Engineer: The target is an acyl-CoA thioester hydrolase from Alphaproteobacteria: MAGIVYYANYLKFIERARSEWVRSLGVDQRQLKDEAGVVFAVRRIEADYLAPARFEDELTVTTALHAVTPARLVLDQTVSRADAALFQARVTLVAMDGRGAPVRLPAALRAAL

The starting antibody Fv, numbered sequentially along its heavy (HC) and light (LC) chains, is: VH: EVQLVQSGAEVKKPGSSVKVSCKASGGTFSNLAISWVRQAPGQGLEWMGGISLFYDTTNYAQKFQGRVTITADESTSTAYMELSSLRSEDTAVYYCARGNRLNPFRLRSWGQGTLVTVSS VL: NFMLTQPHSVSESPGKTVTISCTRSSGDIKEYFIYWYQQRPGSAPTTVIYRNDERPSGVPDRFSGSIDSSSNSASLTISGLKTEDEADYYCQSTDSFKLLIVFGGGTKLTVL

Backbone model:
Amino acid sequence: MAGIVYYANYLKFIERARSEWVRSLGVDQRQLKDEAGVVFAVRRIEADYLAPARFEDELTVTTALHAVTPARLVLDQTVSRADAALFQARVTLVAMDGRGAPVRLPAALRAAL
Amino acid sequence: EVQLVQSGAEVKKPGSSVKVSCKASGGTFSNLAISWVRQAPGQGLEWMGGISLFYDTTNYAQKFQGRVTITADESTSTAYMELSSLRSEDTAVYYCARGNRLNPFRLRSWGQGTLVTVSS
Amino acid sequence: NFMLTQPHSVSESPGKTVTISCTRSSGDIKEYFIYWYQQRPGSAPTTVIYRNDERPSGVPDRFSGSIDSSSNSASLTISGLKTEDEADYYCQSTDSFKLLIVFGGGTKLTVL
């Protein structure tokens, strides 16, 4: 696959970006002092491979809120080269407590979105 | 709590460029997403484009692609919008507005607006 | 590429209820969030509804938002109208993959 990014690498790129996005929930909510500790797990990824990337390409990953429910976050993630989208994924995250049990999103967290 | 203060009004001639500044305070600049929205006299709001500081990416409305450049300077916590090849139809109030990197679409704070007048 | 269509103006008497519509030209409106902004003359817009039906702190509960999938439209409803509600109202929607924002054309609300 000379000069073409292997498609599984896109999933690694968006996972890294998503981990940073999730971590920032704590930073943006620091003053609210959420003692419960919410963790997220990926429930679903729906992906479209729009165009191949080259090994030398400089890629950008963006993450944006698509939807929020009492217990889930849905994120739209795009991997782009300059002005062209190469890969898009809609990722559903579910909220859990520190023991891994399903929980509802804190109201203060939902208000920040 | 994030406050946006814009540069002052400008009068420009057709064919020139204008660069409007938007200084943010009261938050972490790198967590902001800054949008630029204009409003011609008696007209509605028109989104021009935006910058996500965390991702260091810009997006432009198709109408303005090629004429608008949005930039930011983290050291001064200031975003900029430059519009080139000005025409009389570009006379408007130009607003900066901010979302955050979690939801860049909810425009939670707005600058006071900058009147740009394009006349001969 | 999509457009949001609003009525140019609406009017109603104090104490009554008004509804301002916002129709999305393409794409299913329920797949994207709708935001509503109020703008008084000479002022920057302020948010009155976010994420379809949520109110920011300080916005009275007589402001409400809703989505109607069958007409592919959103509505801002203001009950118990007050003269201070006289303003321009804009809906906004998005494309979350392209990070794009689109405003409706705006609706002038007159309270007579």

Analyst: Every structure and effect described here is a computed prediction, not a measurement.

Engineer: What does LC E31R do?

Analyst: It is predicted to be neutral, so the start remains the running best. Arginine keeps the hydrogen bond to target His66 and finds a salt bridge with target Glu46. However, glutamate's attraction to target Arg90 becomes a meeting of like charges, and the effects may cancel.

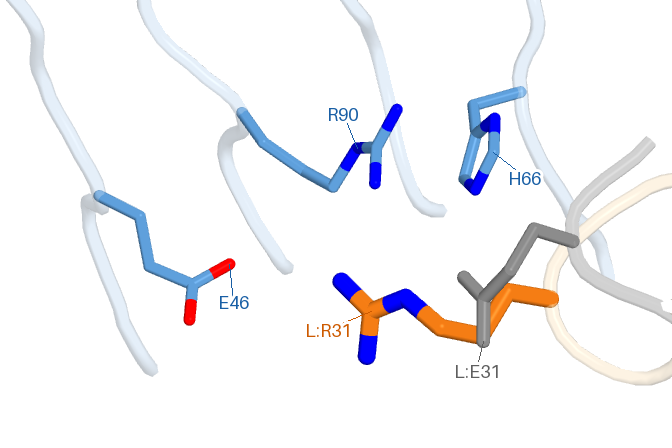
LC E31R, with the old side chain gray, the new one orange, and target Glu46, His66 and Arg90 blue. In every panel, a dashed line is a polar contact in that particular model; some don't hold up in repeat predictions, and the text doesn't count them.

Engineer: And HC R101A?

Analyst: The calculation favors it, and it becomes the running best. Arginine hydrogen-bonds to target Glu20, Trp21 and Ser24, whereas alanine only grazes the last two. Elsewhere, HC Thr28 and Asn31 reach target Val27 and Asp28, while HC Tyr55 leaves target Thr62 and Thr63. Removing a long side chain may let the heavy chain settle differently.

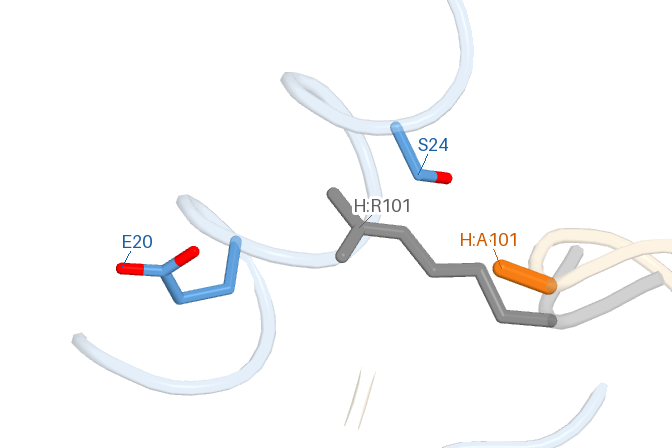
HC R101A beside target Glu20 and Ser24.

Engineer: How about HC T28R with LC S96R?

Analyst: That is a large predicted loss. The candidate cannot be placed reliably, so its contacts are unknown. Threonine lies against target Val27 and serine hydrogen-bonds to target Asp76. Arginine may be too bulky, but neither swap can be singled out.

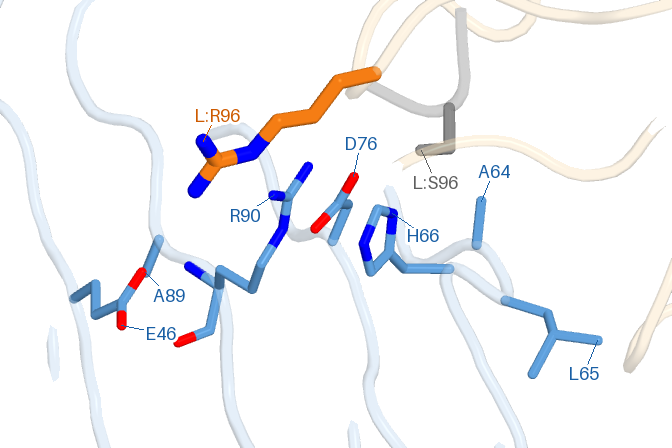
LC S96R laid onto the earlier pose, near target His66, Asp76 and Arg90.

Engineer: What about HC N103M with HC R106Q?

Analyst: The pair is strongly disfavored by the calculation, with no dependable binding geometry. HC Asn103 touches target Leu65 and hydrogen-bonds to the backbone of target Leu113, a bond methionine's side chain cannot replace. That may matter, though the change to HC Arg106, which only skims the target, could also contribute.

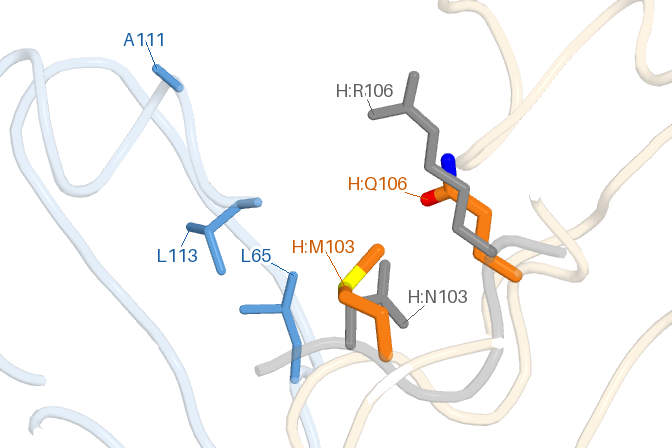
HC N103M and R106Q with target Leu65, Ala111 and Leu113.

Engineer: And HC L102Y with HC R106Y?

Analyst: This candidate is computed to be unfavorable. HC Tyr102 keeps leucine's contacts with target Trp21, Leu25 and Leu113 and adds a hydrogen bond to target Asp28, while HC Tyr106 stays peripheral. HC Asn100 loses its bond to the backbone of target Ala112, which may be part of the cost.

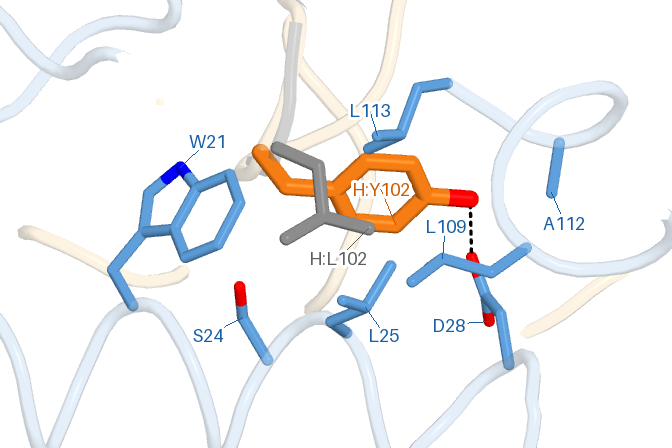
HC L102Y among target Trp21, Leu25, Asp28 and Leu113.

Engineer: What happens with HC R108Y?

Analyst: It is predicted to be damaging. Tyrosine, like arginine, bonds to the backbone of target Ala112, so the local contact doesn't explain it. HC Thr28 and Asn31 lose target Val27 and Asp28, suggesting a wider shift.

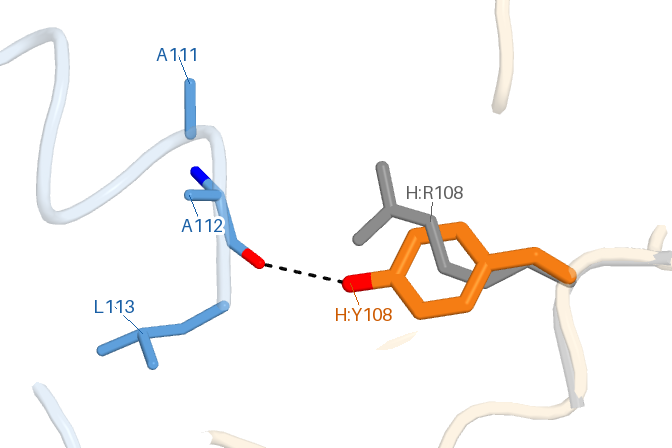
HC R108Y beside target Ala111, Ala112 and Leu113.

Engineer: And HC T28N?

Analyst: The calculation finds little difference, and the running best stays. Asparagine gives up threonine's contact with target Val27, which therefore seems dispensable.

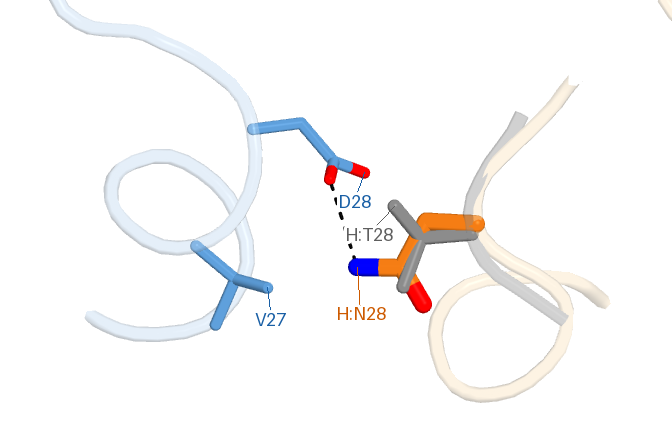
HC T28N near target Val27 and Asp28.

Engineer: What does HC L102Y do alone?

Analyst: It is predicted to be tolerated, without a gain, and is not kept. Tyrosine again adds target Ser24 and Asp28 to leucine's contacts, perhaps offset by HC Asn100 losing its bond. The comparison points to HC R106Y as the liability in the earlier pair, at least in that combination.

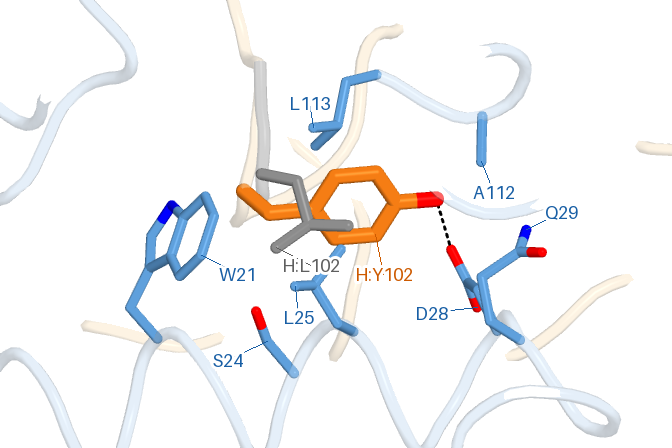
HC L102Y with target Trp21, Ser24, Leu25 and Asp28.

Engineer: And HC L102F?

Analyst: A large loss is predicted, and no reliable placement emerges. Leucine nestles among target Trp21, Leu25 and Leu113, but ring size alone cannot be the problem, since tyrosine is tolerated. Tyrosine's bond to target Asp28 may offer compensation that phenylalanine lacks.

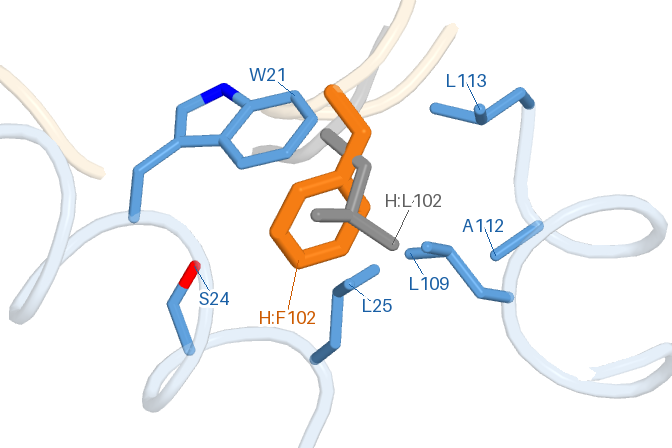
HC L102F among target Trp21, Leu25 and Leu113.

Engineer: How does LC I29D with LC F33L fare?

Analyst: It is predicted to be advantageous, and both swaps join the running best. Isoleucine has no stable contact, whereas aspartate meets target His66 and takes over the salt bridge to target Arg90 from LC Glu31. Leucine covers target Leu65 through Ala67 as phenylalanine does, and LC Glu54 gains a salt bridge with target Arg110. Better charge pairing is plausible, but the credit cannot be divided.

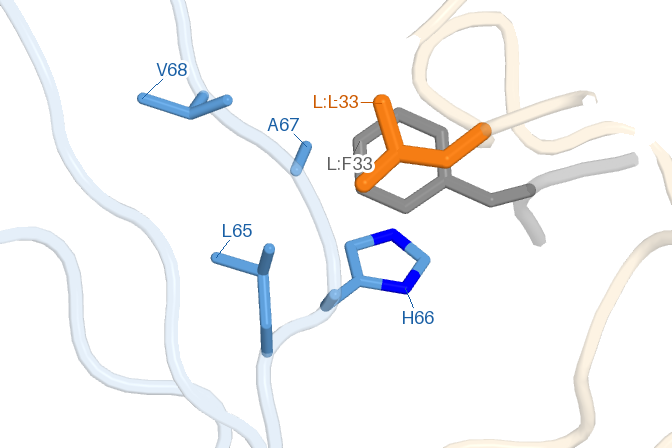
LC F33L along target Leu65, His66, Ala67 and Val68.

Engineer: What about HC R108E with LC K98N?

Analyst: The computed result is essentially unchanged, so neither is carried forward. Glutamate drops arginine's bonds to the backbone of target Ala111 and Ala112, suggesting they are not essential. LC position 98 has no lasting contact with either side chain.

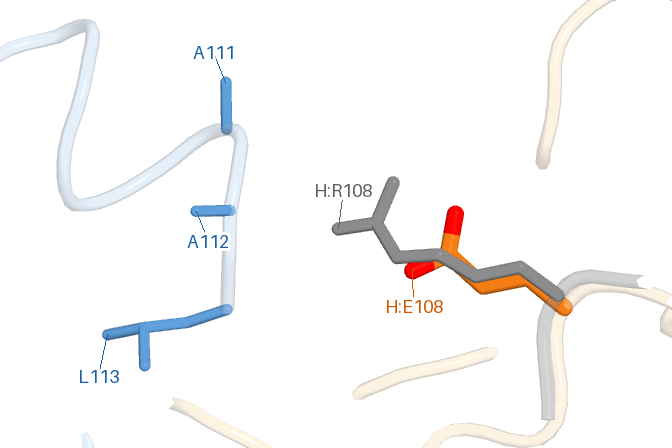
HC R108E near target Ala111, Ala112 and Leu113.

Engineer: And LC T94H with LC F97Y?

Analyst: This is a predicted gain and the new running best. Histidine hydrogen-bonds to the backbone of target Leu65, where threonine makes no steady contact. Tyrosine keeps phenylalanine's spread over target Asp76, Gln77, Gln88 and Ala89, loses Arg90, and bonds through its own backbone to target Thr78. Either swap may help secure the loop against these strands.

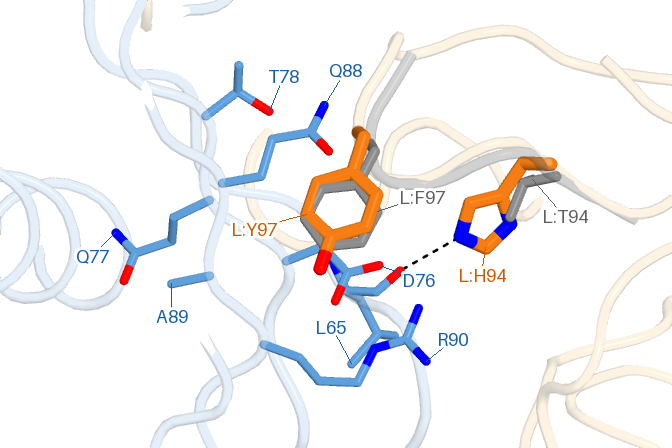
LC T94H and F97Y with target Leu65, Asp76, Thr78 and Gln88.

Engineer: What comes of HC R106M with LC E31L?

Analyst: Together they are computed to be highly unfavorable. In the running best, LC Glu31 engages target His66 and Ala67 and forms a salt bridge with target Arg72. Leucine holds none of these, while methionine, like arginine, only brushes target Leu113. The lost glutamate contacts are a plausible cause, though not an isolated one.

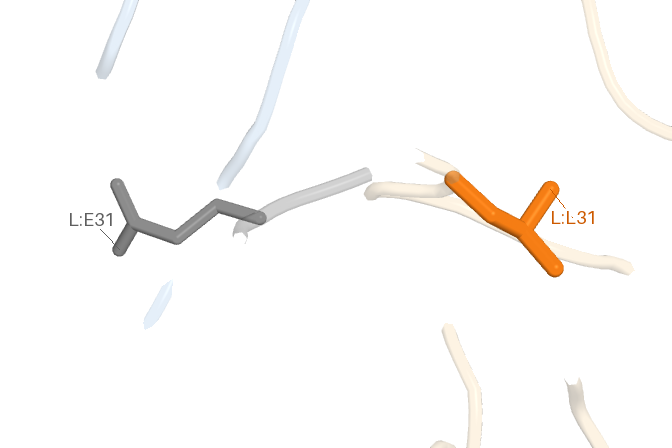
LC E31L, with the old binder laid onto the new pose.

Engineer: And LC H94F?

Analyst: The calculation disfavors it. Phenylalanine rests against target His66 but cannot make histidine's bond to the backbone of target Leu65. That suggests a polar partner suits this strand better than a nonpolar ring.

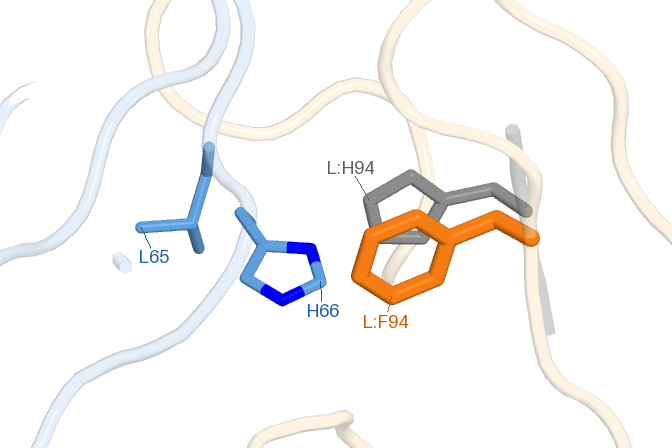
LC H94F beside target Leu65 and His66.

Engineer: How about LC H94I with LC Y97L?

Analyst: It is predicted to be severely damaging. Isoleucine hardly reaches target Leu65 and loses the hydrogen bond, while leucine retains only target Asp76 from tyrosine's broad footprint. Both losses may contribute.

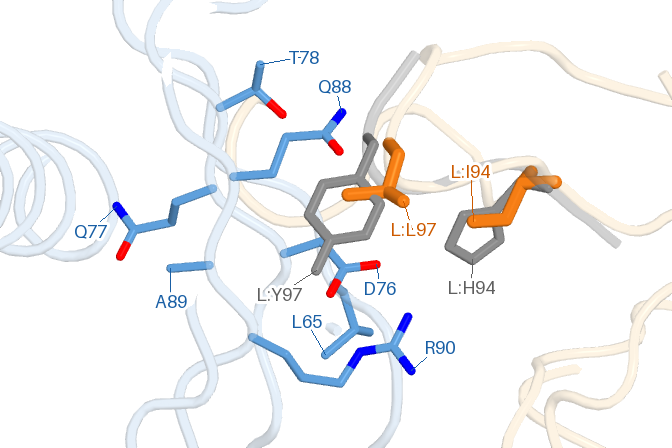
LC H94I and Y97L with target Leu65, Asp76, Gln77 and Gln88.

Engineer: And HC N31Q?

Analyst: It is computed to be neutral, leaving the running best in place. Asparagine grazes target Ser24, and the longer glutamine merely extends that faint contact to target Leu25 and Gly26.

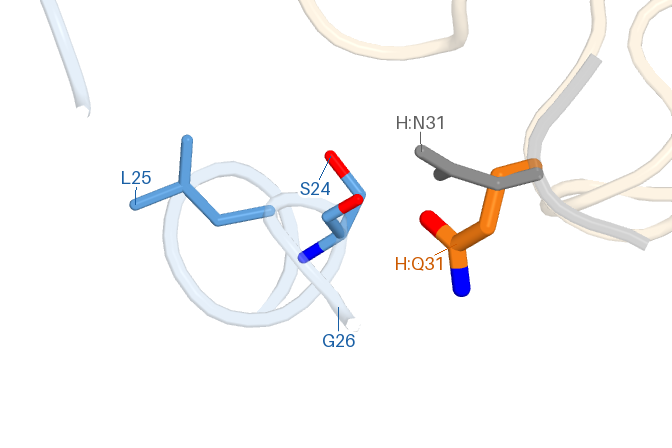
HC N31Q near target Ser24, Leu25 and Gly26.

Engineer: Which candidate is best overall?

Analyst: The one carrying HC R101A and LC I29D, F33L, T94H and F97Y, a large predicted gain over the start with a confidently modelled interface: VH: EVQLVQSGAEVKKPGSSVKVSCKASGGTFSNLAISWVRQAPGQGLEWMGGISLFYDTTNYAQKFQGRVTITADESTSTAYMELSSLRSEDTAVYYCARGNALNPFRLRSWGQGTLVTVSS VL: NFMLTQPHSVSESPGKTVTISCTRSSGDDKEYLIYWYQQRPGSAPTTVIYRNDERPSGVPDRFSGSIDSSSNSASLTISGLKTEDEADYYCQSHDSYKLLIVFGGGTKLTVL

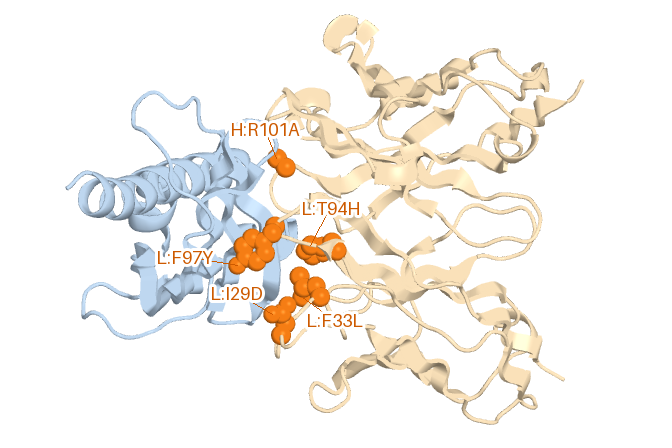
The final complex, with the target pale blue, the binder pale orange and the side chains that differ from the start as orange spheres.

Engineer: What does this target want from a binder?

Analyst: Along the target's strands, the predictions favor acidic side chains at LC 29 and 31, facing target Arg90 and Arg72, and a hydrogen-bonding histidine at LC 94 for the backbone of target Leu65. Around them sit leucine at LC 33, a small polar serine at LC 96 by target Asp76, and a broad aromatic ring at LC 97. Most of these preferences rest on paired swaps, and arginine at LC 31 is tolerated in the starting design.

On the helical side, they favor a small residue at HC 101, leucine at HC 102 against target Trp21 and Leu25, and asparagines at HC 100 and 103 bonding to the backbone of target Ala112 and Leu113.

They disfavor phenylalanine at HC 102 or LC 94 and tyrosine at HC 108. Arginine at LC 96, leucine at LC 31 or 97, methionine at HC 103 and replacements of HC Arg106 also warrant caution, since each appears only in pairs with predicted losses.